Student: The target is G-protein-signaling modulator 2-like from the coral Acropora, possibly just one domain of it.

Target sequence: MDDKAGKEKASNNRVTDFHSRGELGQAIERHEKDLEIAIEIADQAREGNAYGNLGNAYRLLGNLRRAIEYHEKNLRVAIEIGDRSGEGEAYGNLGCAYDSMGNFLKAIKCHEKYLKIAIEIDDLDGKGRASGGLGNAYDSLGDFRKAIEYHEDALKIAKYKDTPMSPTDKFEGAKPEYSSCVSEDDGVFCREYSKAFSYPETCERGITLKSTTY

Starting minibinder: SEKERNAIILFMLLYKSDKEVFDEVMKFSPETQEEILSEVAEDDDLVSAEEIVAKVKELIAEARAKQ

What is the site like?

Tutor: It is mostly helical, with hydrophobic M101, F104, L105, I108 and L141 among charged R65, E72, K106, E112 and D143. Every structure and binding effect here is computed, not measured.

Student: The binder's L13, in helix 1, rests against target N103 and F104. Is the L13S mutant a worse binder than the start?

Tutor: No, it is predicted to bind better and becomes the running best. Serine only grazes target G102, F104 and L141, and binder S48 loses contact with target M101. Perhaps leucine crowds this spot.

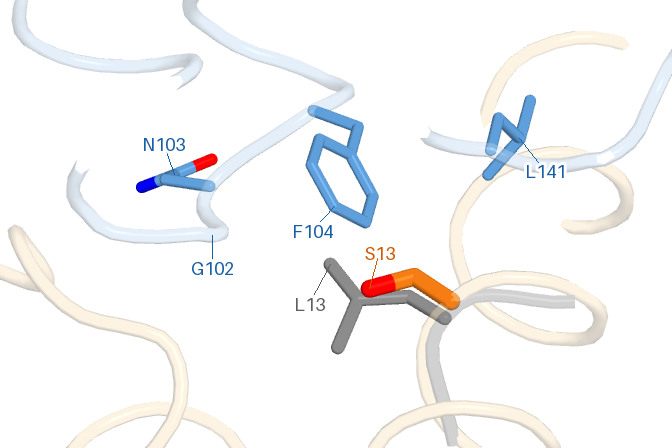
L13S, with the old side chain gray, the new one orange, and target G102, N103, F104 and L141 blue. Dashes in these pictures mark polar contacts in a single prediction; the description keeps to bonds found in a majority of the models.

Student: Binder R5 salt-bridges target E112, S38 has no steady contact, D44 makes a backbone hydrogen bond to target K106, and V47 touches target M101 and N103. What is the expected outcome of R5H, S38D, D44E and V47F?

Tutor: Probably diminished binding. F47 adds contacts with target R65 and Y98, while H5 only hydrogen-bonds to E112. The lost salt bridge may matter, but the swaps aren't separated.

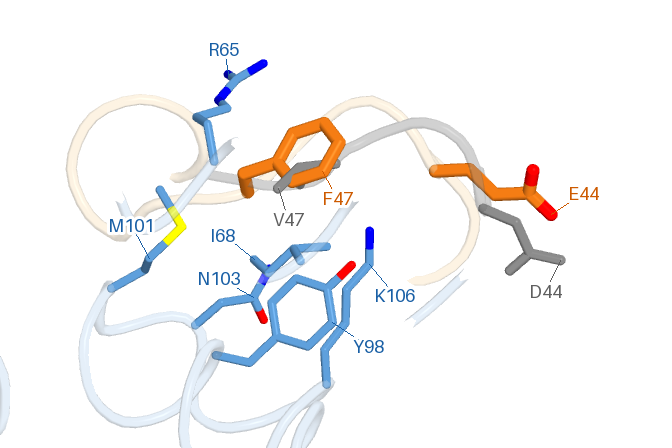
V47F and D44E with target R65, Y98, M101 and K106.

Student: Take that loop valine alone. Is V47E a stronger binder, a weaker binder, or no change?

Tutor: A weaker binder, as modelled. Glutamate bridges to target R65 but sits near the negative E72, and the pose shifts. Repulsion may offset the new pairing in this setting.

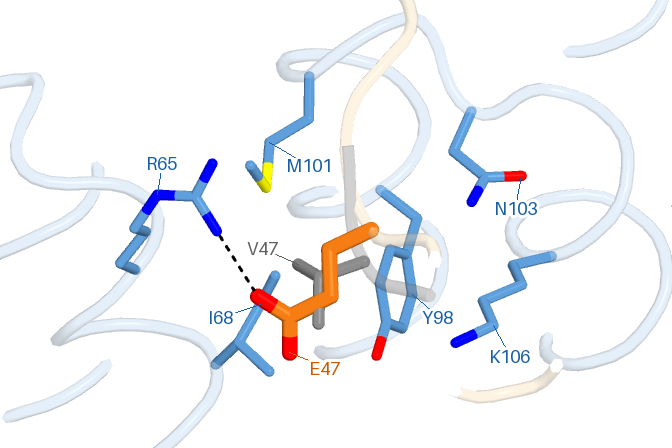
V47E with target R65, Y98, M101 and N103.

Student: The backbone of binder L46 hydrogen-bonds to target N103 and K106. Any penalty from L46E?

Tutor: Yes, a large predicted penalty. The binder can no longer be placed reliably. Backbone bonds alone don't explain that; leucine may help shape the loop.

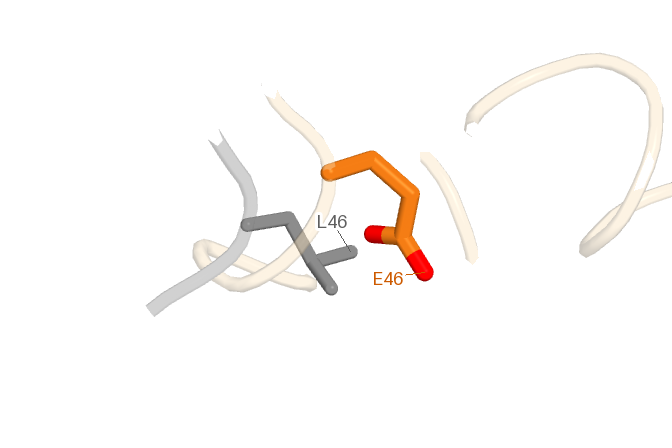
L46E, with no target residue near enough to draw.

Student: Binder R5 pairs with target E112, S13 brushes F104, A49 meets M101 and G102, and I52 touches N103. Is binding diminished with R5S, S13W, A49T and I52H?

Tutor: Yes, greatly, the prediction says, and no credible pose emerges. Tryptophan may overfill position 13, but any of the four could contribute.

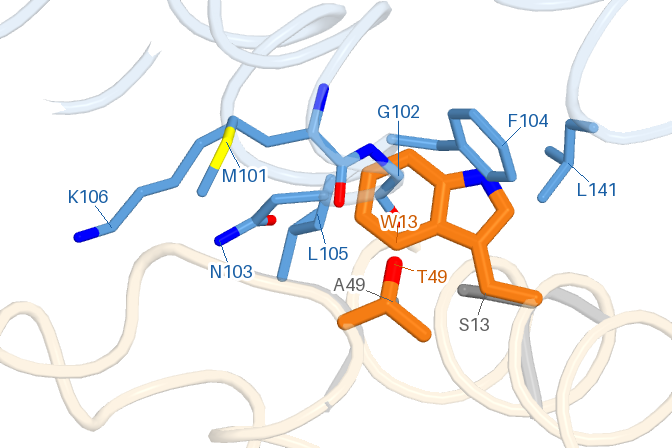
A49T and S13W laid onto the earlier pose, with target M101, G102, F104 and L141.

Student: Binder M12, in helix 1, lies against target L141 and D143. Does M12K compromise binding?

Tutor: No, it's a predicted improvement, and it is kept. Lysine still touches L141 and now salt-bridges D143. Its hydrocarbon stem and positive tip plausibly suit these two different neighbors.

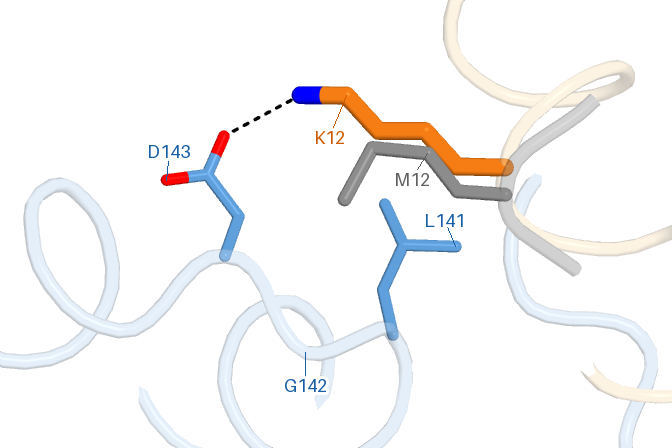
M12K with target L141, G142 and D143.

Student: Binder A49, in helix 4, bonds backbone to backbone with target M101 and sits against G102. Is A49R worse than the running best?

Tutor: Yes, it is predicted to bind far worse. Both contacts persist, though binder V47 loses its contact with M101. Arginine may be too bulky where backbones approach so closely.

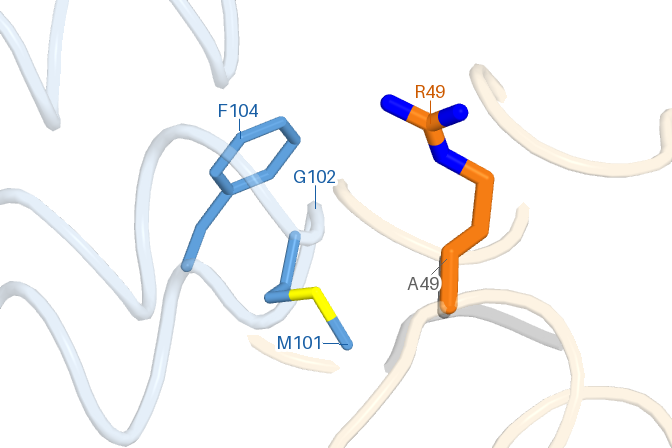
A49R with target M101, G102 and F104.

Student: In the same helix, I52 leans on target N103. What is expected from I52E?

Tutor: Probably much diminished binding. Glutamate hydrogen-bonds to N103, but the binder shifts. The new bond seems a poor substitute for nonpolar packing.

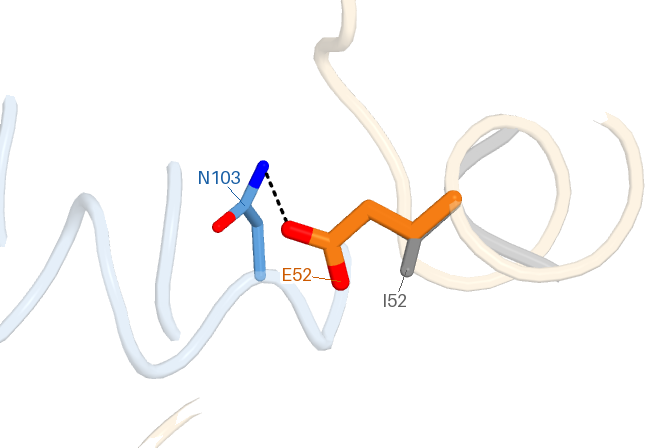
I52E beside target N103, with the old binder laid onto the new pose.

Student: Binder I8, E24 and P30 lack steady target contacts, while V47 meets target M101 and N103. How would you sort I8E, E24Q, P30K and V47E together: stronger, weaker, or no change?

Tutor: Stronger, by prediction, so all four carry forward. E47 bridges to target R65 and touches Y98 and M101. Since V47E alone hurts in the earlier design, its companions or the presence of K12 may make the difference.

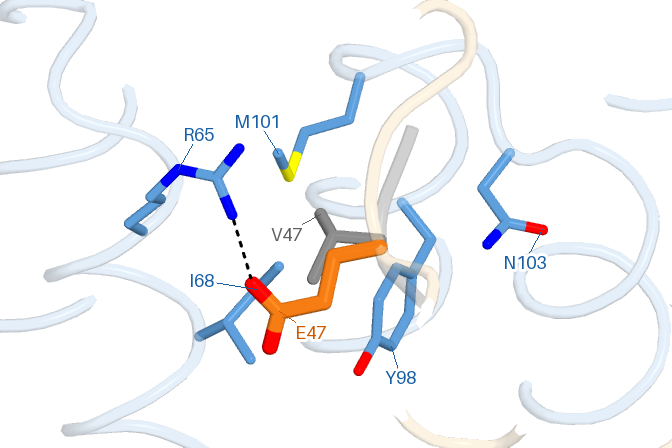
V47E with target R65, I68, Y98, M101 and N103.

Student: Binder A41 skims target L105 and K109, L46 bonds to N103 and K106, and S48 and, faintly, E50 touch M101. Any penalty from A41M, L46D, S48Q and E50V?

Tutor: Yes, a heavy computed penalty. D46 gains a salt bridge to target K106 and a hydrogen bond to Y98, but approaches E72. M41 rests on target L105. The result echoes L46E, though blame can't be assigned to one swap.

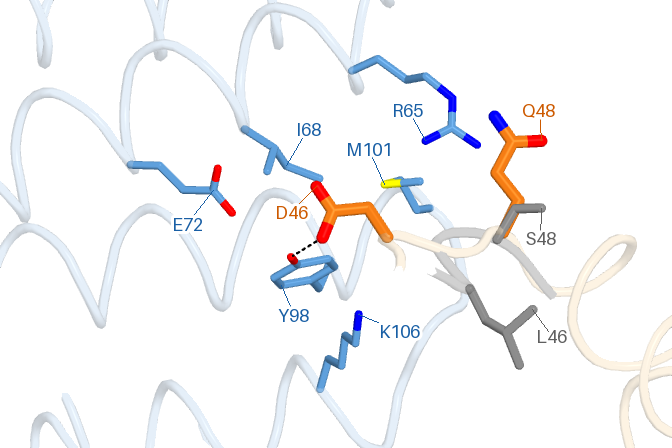
L46D and S48Q with target E72, Y98, M101 and K106, the old binder laid onto the new pose.

Student: Binder S13 lightly touches target G102, F104 and L141, and L46 makes its backbone bonds. Is binding diminished with S13D and L46Y?

Tutor: Yes, it is predicted to fall sharply, with no dependable placement. Burying a charge at 13 or losing the loop's leucine could be responsible.

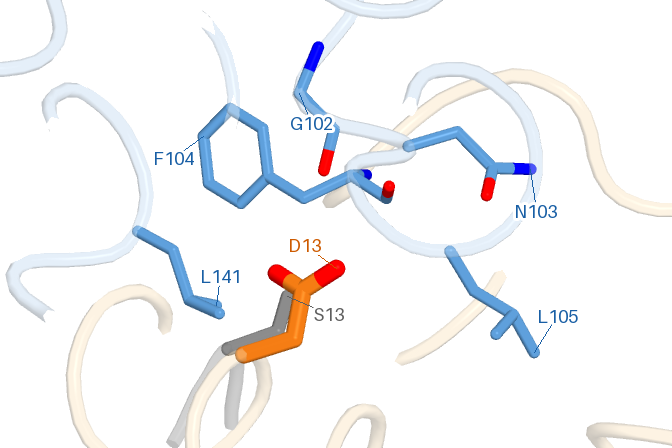
S13D laid onto the earlier pose, with target G102, F104, L105 and L141.

Student: Binder D44 bonds through its backbone to target K106. Does D44E alone compromise binding?

Tutor: No, in the model it roughly matches the running best, which keeps D44. The bond survives, presumably because it doesn't depend on side-chain length.

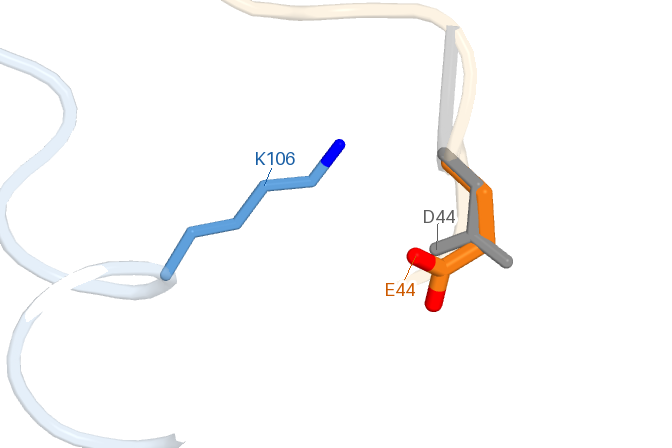
D44E with target K106.

Student: Binder E47 has that salt bridge to target R65. Is the E47L mutant a worse binder?

Tutor: No, it is expected to bind about the same, and E47 stays. Leucine loses the bridge but retains packing against target Y98 and M101 and the backbone bond to N103. The bridge therefore looks dispensable.

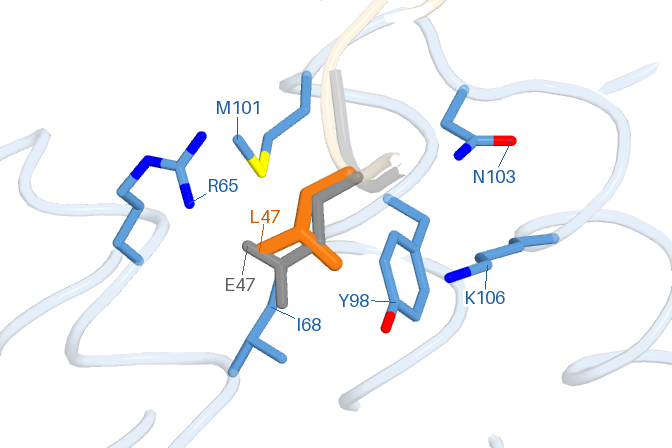
E47L with target R65, Y98, M101 and N103.

Student: Binder N6 touches target L105, K16 bonds to S140's backbone and touches L141, D44 bonds to K106, and I52 meets N103. What is the expected outcome of N6S, K16I, D44S and I52F?

Tutor: Probably far weaker binding, with no trustworthy pose. Isoleucine cannot make lysine's side-chain hydrogen bond, but that is only one candidate cause.

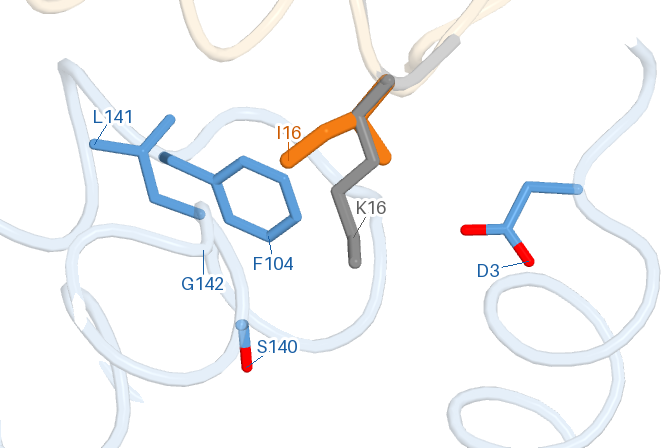
K16I laid onto the earlier pose, with target F104, S140 and L141.

Student: Neither F11 nor S17 in the binder's helix 1 steadily contacts the target. Which bin takes F11L with S17A: stronger, weaker, or no change?

Tutor: Stronger, as predicted, and both join the running best. Neither new residue makes steady contact, so contacts don't explain the gain. Alanine might stabilize the helix.

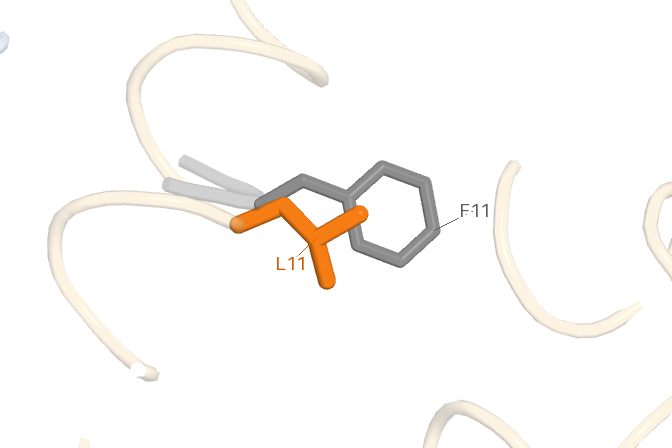
F11L, with no target residue near enough to draw.

Student: Binder E47 pairs with target R65, touches Y98 and M101, and lies near E72. Any penalty from E47D?

Tutor: None predicted, and no bonus either, so E47 remains. Aspartate keeps the R65 bridge, adds another to target K106 and hydrogen-bonds to Y98. The cost of shedding water may cancel those gains.

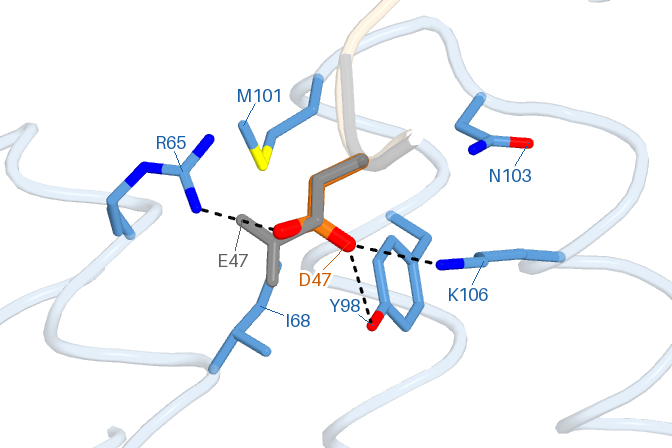
E47D with target R65, Y98, M101 and K106.

Student: Which design is best overall?

Tutor: The one carrying I8E, F11L, M12K, L13S, S17A, E24Q, P30K and V47E. It is predicted to bind far better than the start, with a confidently modelled interface.

Final sequence: SEKERNAEILLKSLYKADKEVFDQVMKFSKETQEEILSEVAEDDDLESAEEIVAKVKELIAEARAKQ

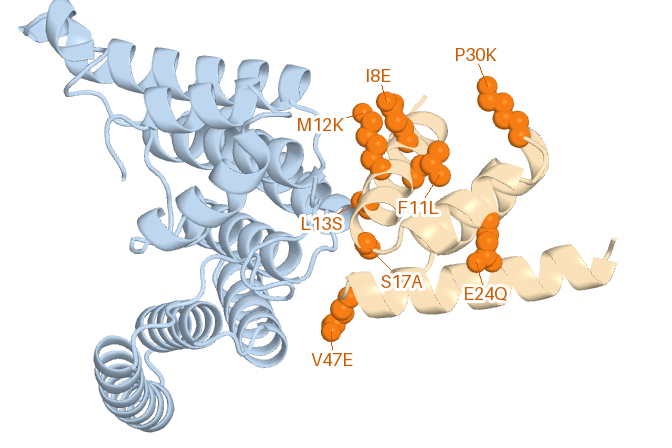
The final complex, with the target pale blue, the binder pale orange and changed side chains as orange spheres.

Student: So what does this target want from a binder?

Tutor: The predictions favor a helix that lays hydrophobic I9 and L10 on target L105, with I9 also reaching I108 and L141. Long positive side chains flank them: R5 for target E112, K12 for D143 and K16 for the S140 backbone. Binder position 13 does best small and neutral.

They also favor a loop whose backbone bonds to target N103 and K106, with leucine at 46, followed by a helix with small A49, acidic E51 facing target R65, and nonpolar I52. In the later designs, position 47 accepts glutamate, aspartate or leucine. Avoid acids at 46 and 52 and a bulky residue like arginine at 49, and don't assume that an extra salt bridge improves predicted binding.